User: An arginine stands out at this site on a phage protein, on a strand near an aspartate and a largely hydrophobic helical stretch. I have the target and an antibody Fv designed against it.

Target: MSMEDMQEEIELWEINTQSFTVFNSMSTQWRTGMGGATGLDYAVLPVVMELLDVEQDDRKRVFGDVRLMEQEALDTMADARD

Starting design: VH: QVQLQESGPGLVKPSETLSLTCTVSGFSVSGYSWHWVRQAPGKGLEWLGVIISEDLYYYNTPFTSRLTISVDTSKNQFSLKLSSVTAADTAVYYCARADMGAFDHWGQGTLVTVSS VL: EIVLTQSPDFQSVTPKEKVTITCRASQSVGNNLHWYQQKPDQSPKLLIKHASTLQSGIPSRFSGSGSGTDFTLTINSLEAEDAATYYCQQSSSGLWTFGQGTKLEIK

Structure prediction before any mutation:
């Protein structure tokens, strides 16, 4: 249920397909705490951007987009808990 | 607790392929990032590369043509193959888990000697 | 490639003294700088993560400071078991690197 809900909310971000691809490539890098997911491991992000050929001029924008998608995903996971 | 253990042959002949496996227990290999680091006798630590998922891996520049890192999620393992080895590849090989860029768990290391 | 240069390469110190080890990065790594202790024939052990955060289980006599390019590991009141080689490591780029190491011996 919550994973499908996250995909539907992520579709609101489809105006930047590259940023969605980067975000989805981080899917195994969620960290968790007592209350569930806490955020993505951003030490992996430079590697993902290199492998997906993100241009240097685009990386600040893509980083910002990933942080927004992360926050939306965290909000969705928190709502699904109760 | 998360534990990592390297396994594989301790002796490899020159020009052949060095092959090691890291077995992970206490946590899924599908999360976090998994790394290989080596240390030649009397020398410092050298980062070899990372695997994040089956399709997402990255290797240190000197090794791009010889190194393969892979993951087997069904066995909760990740592995290293280094082709065309020479005596310069003699080292202790460590597997490690990274969390937010810091290596918080290490295997005990395994010495691999490249010798005729 | 981000090169990490440690100073000194080697230091012989008396117990209970304060020891500082430096790590200088060839370009900024923000706070993505981590410190490890390695004793002979053992795996490295994480001491400090993200420049200044003490890893769980590490004695409070260890501390880290710095950001950007200049970092310091401090051991306040050195103990005999602190004889080891110390490494810094950066995770700021897609290519992670270690410093060359600093060996501490106890007099």
């Amino acid at each position: 249920m919550s994973m499908e809900d996250m995909q539907e909310e992520i579709e609101l971000w489809e105006i930047n397909t590259q940023s969605f691809t980067v975000f989805n490539s981080m899917s195994t890098q969620w960290r968790t705490g007592m209350g569930g997911a806490t955020g993505l491991d951003y030490a992996v992000l430079p590697v993902v951007m290199e492998l997906l050929d993100v241009e240097q001029d685009d990386r600040k924008r893509v980083f910002g987009d990933v942080r927004l998608m992360e926050q939306e995903a965290l909000d969705t996971m928190a709502d699904a808990r109760d | 607790q998360v534990q990592l253990q390297e396994s594989g042959p301790g002796l490899v002949k020159p020009s052949e392929t060095l092959s090691l496996t890291c077995t992970v227990s206490g946590f899924s290999v599908s999360g976090y990032s998994w790394h290989w680091v080596r240390q030649a006798p009397g020398k410092g630590l050298e980062w070899l590369g990372v695997i994040i998922s089956e399709d997402l891996y990255y290797y240190n520049t000197p090794f791009t043509s010889r190194l393969t890192i892979s993951v087997d999620t069904s066995k909760n393992q990740f592995s290293l193959k280094l082709s065309s080895v020479t005596a310069a590849d003699t080292a202790v090989y460590y597997c490690a888990r990274a969390d937010m860029g810091a290596f918080d768990h290490w295997g005990q290391g395994t010495l691999v000697t490249v010798s005729s | 490639e981000i090169v990490l240069t440690q100073s000194p390469d080697f230091q012989s110190v008396t117990p209970k003294e304060k020891v500082t080890i430096t790590c200088r990065a060839s370009q900024s790594v923000g706070n993505n700088l981590h410190w490890y202790q390695q004793k002979p024939d053992q795996s490295p052990k994480l001491l400090i993560k993200h420049a200044s955060t003490l890893q769980s289980g590490i004695p409070s006599r260890f501390s880290g400071s710095g950001s950007g390019t200049d970092f310091t590991l401090t051991i306040n009141s050195l103990e005999a078991e602190d004889a080891a080689t110390y490494y810094c490591q950066q995770s700021s780029s897609g290519l992670w690197t270690f410093g060359q190491g600093t060996k501490l011996e106890i007099k």

How do they meet?

Advisor: I use HC and LC for the antibody's heavy and light chains, numbering each chain sequentially. The target's Arg31 forms a salt bridge with HC Asp99 and lies against HC Tyr32 and Met100. HC Ile52, Leu56 and Tyr58 cover the target's helical Val44, Val47 and Leu51, while LC Trp96 meets its Ala43. All structures and outcomes here come from computation, not experiment.

User: What does HC M100N do?

Advisor: This mutant ranks lower than the start. In CDR-H3, the methionine rests against target Arg31 and Asp41, with a backbone hydrogen bond to the latter. The shorter, polar asparagine may give up some packing, but its pose is too uncertain to tell.

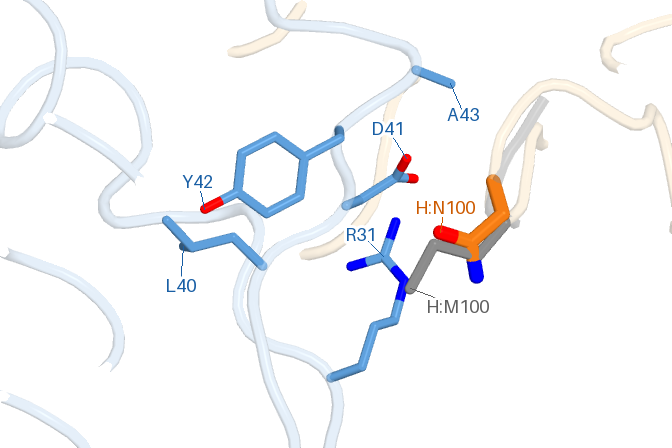
HC M100N near target Arg31 and Asp41, with the old side chain gray, the new one orange and target residues blue. Here and below, any dashes link polar atoms that lie close in one sampled model; some don't hold up in repeat predictions, and the text doesn't count them.

User: And HC I52H?

Advisor: It ranks far lower. Ile52, in CDR-H2, nestles against target Gln29, Val44 and Val47. No reliable pose emerges with histidine, whose polar ring plausibly suits those valines poorly.

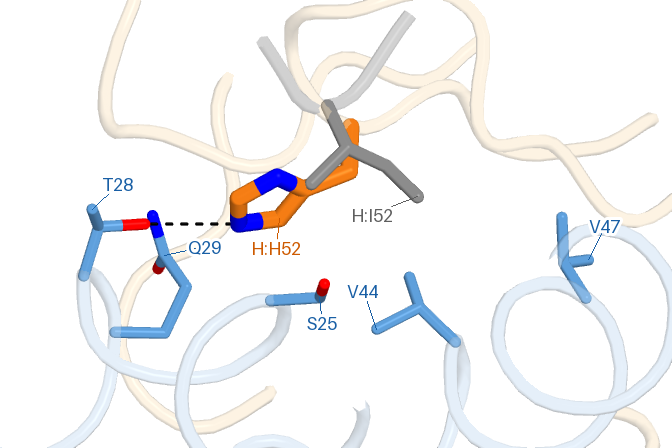
HC I52H beside target Gln29, Val44 and Val47.

User: How does HC Y32E fare?

Advisor: Far lower than the start. This CDR-H1 tyrosine makes a backbone hydrogen bond to target Gln29 and leans on Arg31. Glutamate could in principle pair with an arginine, but the prediction offers no dependable arrangement to support that.

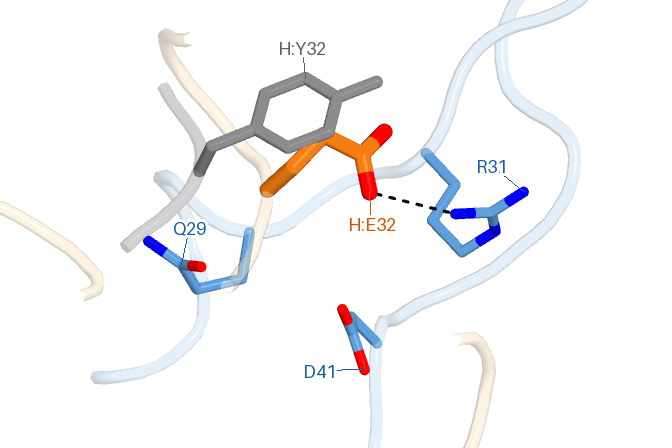
HC Y32E with target Gln29, Arg31 and Asp41.

User: What about the shorter acid, HC Y32D?

Advisor: That also ranks far lower, and its placement is uncertain. A negative charge seems a poor replacement for the ring against target Arg31, perhaps partly because target Asp41 is nearby.

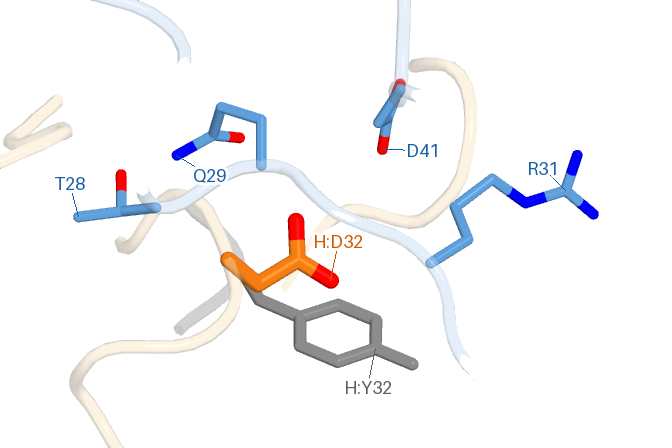
HC Y32D with target Thr28, Gln29, Arg31 and Asp41.

User: And an uncharged residue, HC Y32V?

Advisor: Valine ranks far lower too, again without a trustworthy pose. Charge therefore cannot be the whole explanation, and tyrosine's reach and flat face against target Arg31 probably matter.

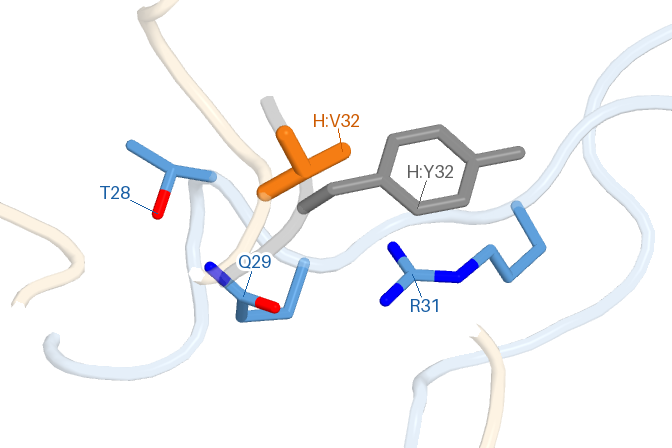
HC Y32V laid onto the earlier design's pose, near target Gln29 and Arg31.

User: What happens with LC G94A?

Advisor: It ranks higher and becomes the best design so far. The CDR-L3 glycine only grazes target Pro46 and Val47, whereas alanine sits against both. Its methyl group likely fills a small hydrophobic gap beside the helix.

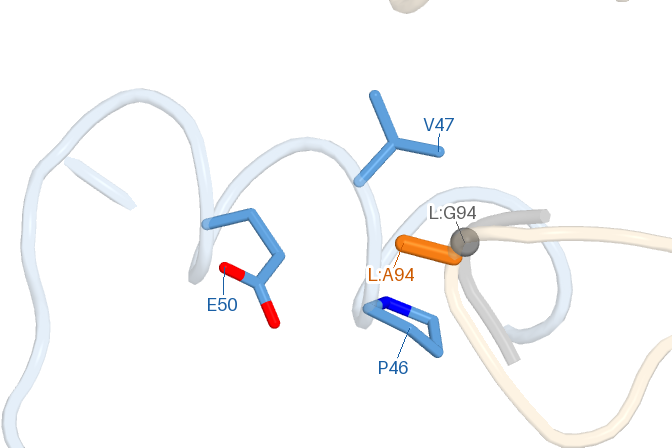
LC G94A beside target Pro46, Val47 and Glu50.

User: On that background, what about HC Y57S + M100N?

Advisor: The pair ranks far higher, and both substitutions carry forward. Position 57, in CDR-H2, only brushes target Leu51 before and after. Asn100 keeps the backbone hydrogen bond to target Asp41 but loses methionine's packing. Elsewhere, HC Tyr32 and Ile52 gain backbone hydrogen bonds to target Thr28, suggesting that the loops settle differently. M100N alone ranks lower on the starting design, and Y57S never appears alone, so neither can take the credit.

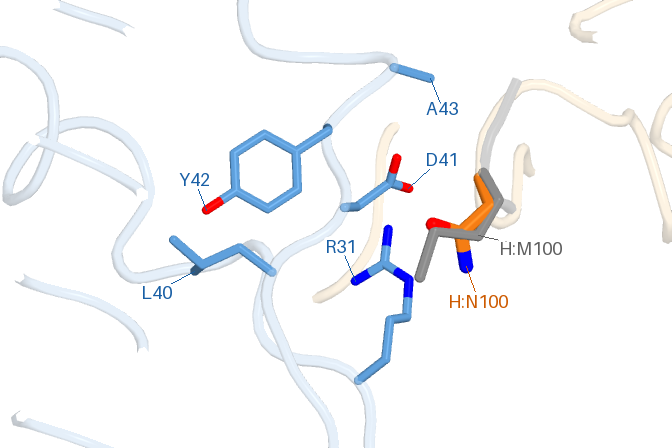
HC M100N, one substitution of the pair, near target Arg31 and Asp41.

User: How about HC S30Y + S33Q?

Advisor: This mutant ranks far lower than the best design so far. Both CDR-H1 serines make only faint contact. Tyr30 now rests on target Thr28, and Gln33 hydrogen-bonds to target Gln29 and Asp41 while meeting Val44. However, HC Tyr32 comes away from target Arg31, which may outweigh those gains. The effects of the two substitutions cannot be separated.

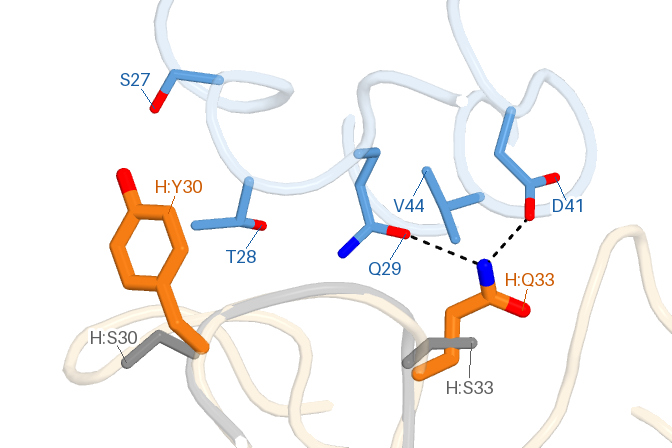
HC S30Y + S33Q with target Thr28, Gln29, Asp41 and Val44.

User: And HC S33A by itself?

Advisor: It ranks far lower. Serine skims target Gln29, Arg31 and Val44, while alanine makes a backbone hydrogen bond to Gln29. Once more HC Tyr32 loses its packing on target Arg31, so Ser33 may help position its neighbor.

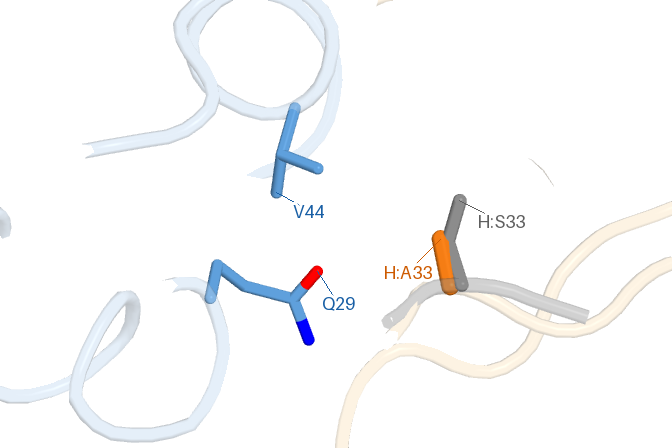
HC S33A near target Gln29 and Val44.

User: What does HC G101N give?

Advisor: A far lower rank. This CDR-H3 glycine lies just within reach of target Asp41 and Ala43. The mutant cannot be placed reliably; the loop may need glycine's small size or backbone freedom.

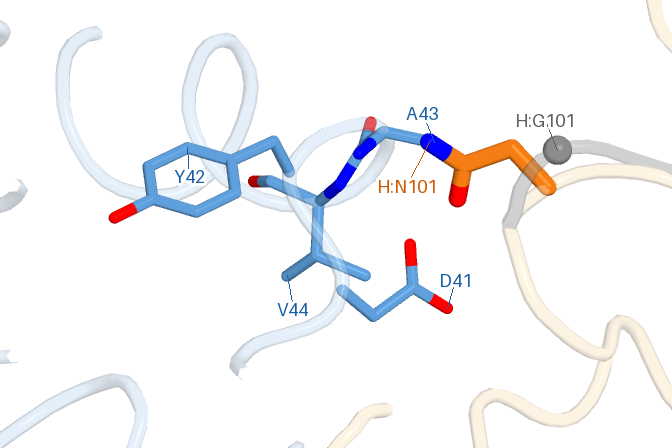
HC G101N laid onto the earlier design's pose, near target Asp41 and Ala43.

User: How does HC I52H do on the current background?

Advisor: Again it ranks far lower. Isoleucine here has a backbone hydrogen bond to target Thr28 and sits against Val44, while histidine leaves the pose unresolved. The apparent mismatch holds on both backgrounds.

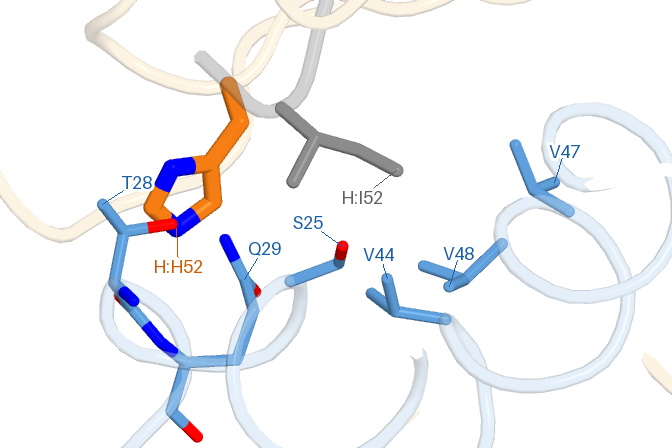
HC I52H laid onto the earlier design's pose, near target Thr28, Val44 and Val47.

User: What about HC G31V?

Advisor: Valine ranks higher and joins the best design so far. The CDR-H1 glycine brushes target Thr28, and valine adds an equally light touch on Trp30. Such marginal contacts do not really explain the gain.

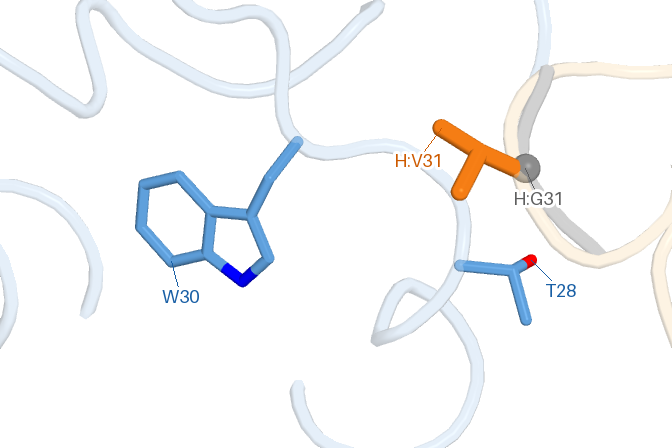
HC G31V beside target Thr28 and Trp30.

User: And HC I52M?

Advisor: It ranks lower. Methionine keeps the backbone hydrogen bond to target Thr28 and the packing against Gln29, Val44 and Val47, and it also reaches Val48. HC Asn100 gains contact with target Arg31 as well. These additions leave the drop unexplained, though a more flexible side chain may cost more to hold in place.

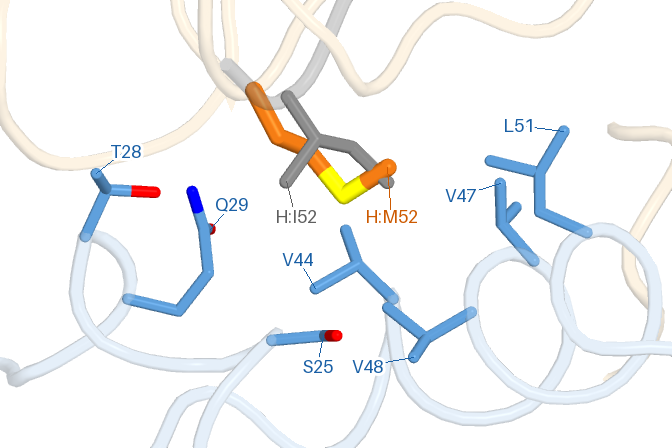
HC I52M with target Gln29, Val44, Val47 and Val48.

User: What comes of HC I52Y + Y58T?

Advisor: Together they rank far lower. Ile52 covers target Gln29, Val44 and Val47, and Tyr58, also in CDR-H2, spans target Val47, Glu50 and Leu51. Crowding at one position and lost coverage at the other are both plausible, but the pose is uncertain and neither substitution is isolated.

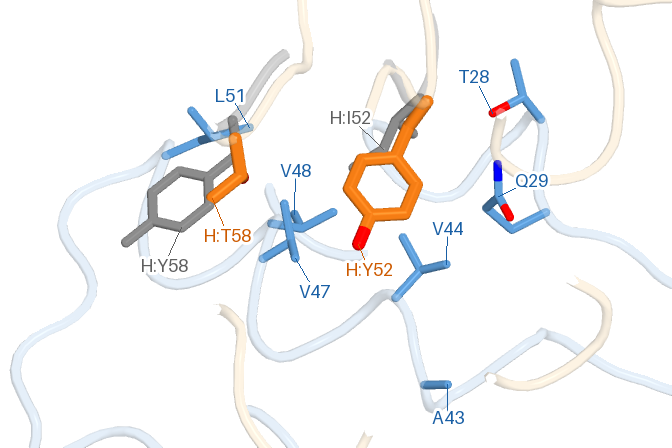
HC I52Y + Y58T laid onto the earlier design's pose, near target Val44, Val47 and Leu51.

User: How does HC D99Q compare?

Advisor: It ranks lower. The CDR-H3 aspartate pairs with target Arg31 but sits near the like-charged Asp41. Glutamine removes both interactions and hardly reaches Asp41, and HC Tyr32 also slips off target Arg31. The salt bridge appears to be worth more than relief from the repulsion.

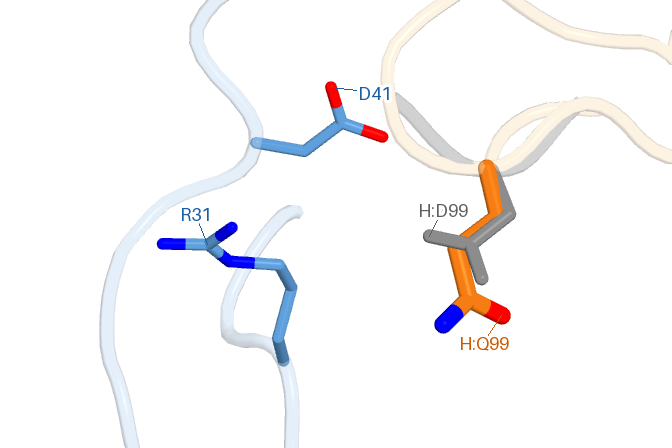
HC D99Q with target Arg31 and Asp41.

User: And HC S53F + LC S91Y?

Advisor: That mutant ranks far lower. HC Ser53, in CDR-H2, lightly touches target Thr28, as LC Ser91, in CDR-L3, does target Ala43. No credible pose results, so I can only infer that one or both rings lack room.

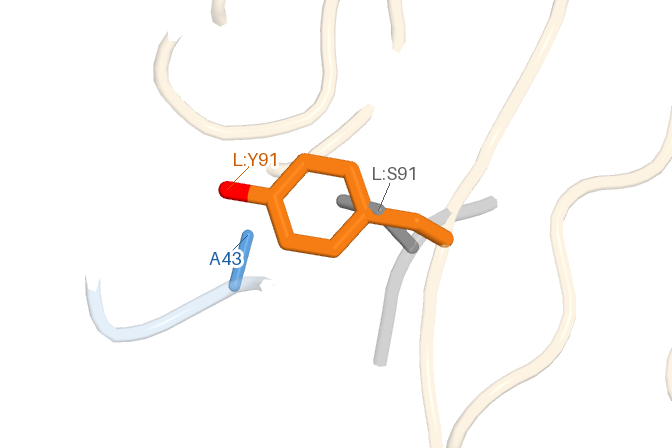
LC S91Y beside target Ala43.

User: What does HC Y32K do?

Advisor: Lysine ranks lower. The backbone hydrogen bonds to target Thr28 and Gln29 survive, but the packing on Arg31 goes, along with that arginine's salt bridge to HC Asp99. Besides lacking the ring, lysine may push the arginine away with its positive charge.

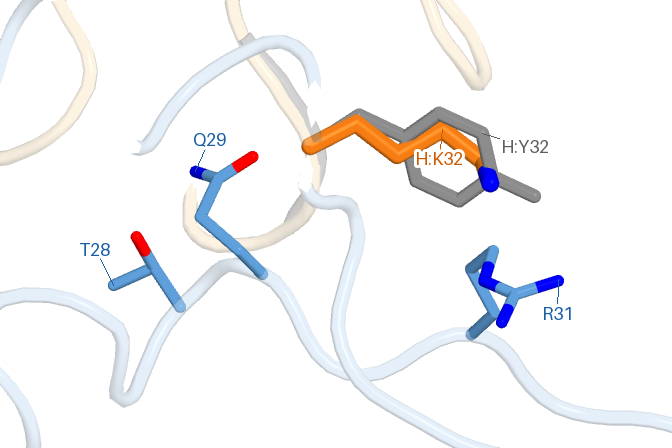
HC Y32K with target Thr28, Gln29 and Arg31.

User: And HC I52L?

Advisor: It ranks about level, so isoleucine stays. Leucine keeps the backbone hydrogen bond to target Thr28 and the packing against Val44, though not against Gln29 or Val47. A branched hydrocarbon of this size seems to matter more than how many residues it touches.

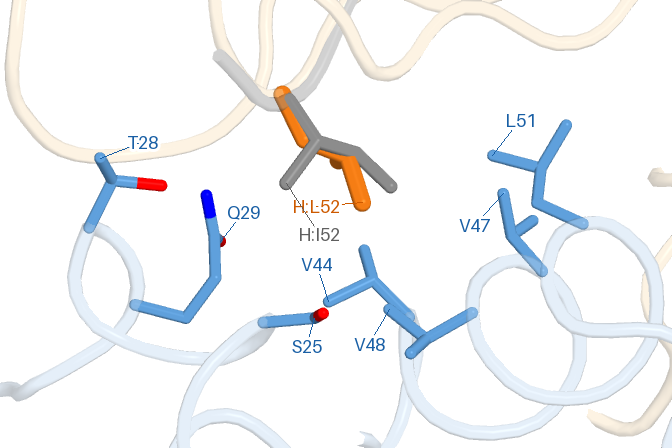
HC I52L with target Thr28, Gln29, Val44 and Val47.

User: Which design is best overall?

Advisor: The one carrying HC G31V + Y57S + M100N and LC G94A. It ranks far higher than the start and has a confidently predicted interface, though whether it really binds is unknown.

Its sequence: VH: QVQLQESGPGLVKPSETLSLTCTVSGFSVSVYSWHWVRQAPGKGLEWLGVIISEDLSYYNTPFTSRLTISVDTSKNQFSLKLSSVTAADTAVYYCARADNGAFDHWGQGTLVTVSS VL: EIVLTQSPDFQSVTPKEKVTITCRASQSVGNNLHWYQQKPDQSPKLLIKHASTLQSGIPSRFSGSGSGTDFTLTINSLEAEDAATYYCQQSSSALWTFGQGTKLEIK

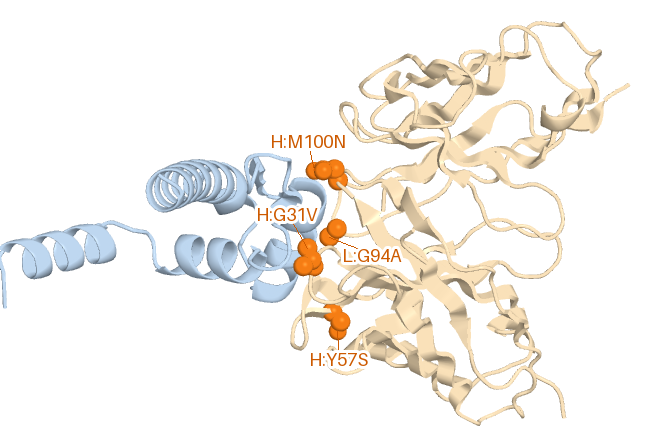
The whole final complex, with the target pale blue, the binder pale orange and side chains that differ from the start as orange spheres.

User: So what does this target want from a binder?

Advisor: At target Arg31, the predictions favor an aromatic face from HC Tyr32 and a negative charge from HC Asp99, with serine kept at HC 33. Backbone hydrogen bonds from HC 32, 52 and 100 engage the target's loop residues Thr28, Gln29 and Asp41. Valine is preferred to glycine at HC 31, and HC Asn100 is favored only in a design that also has HC Ser57 and LC Ala94.

Along the target's helix, they favor well-fitted hydrophobic cover: isoleucine or leucine at HC 52 and a small alanine at LC 94, alongside HC Val50, Leu56 and Tyr58 and LC Trp96. They disfavor trading HC Tyr32 for a charged or small residue, neutralizing HC Asp99, putting histidine or methionine at HC 52, and replacing HC Gly101 with asparagine. Paired bulky replacements of lightly contacting serines also rank far lower, even where they add contacts.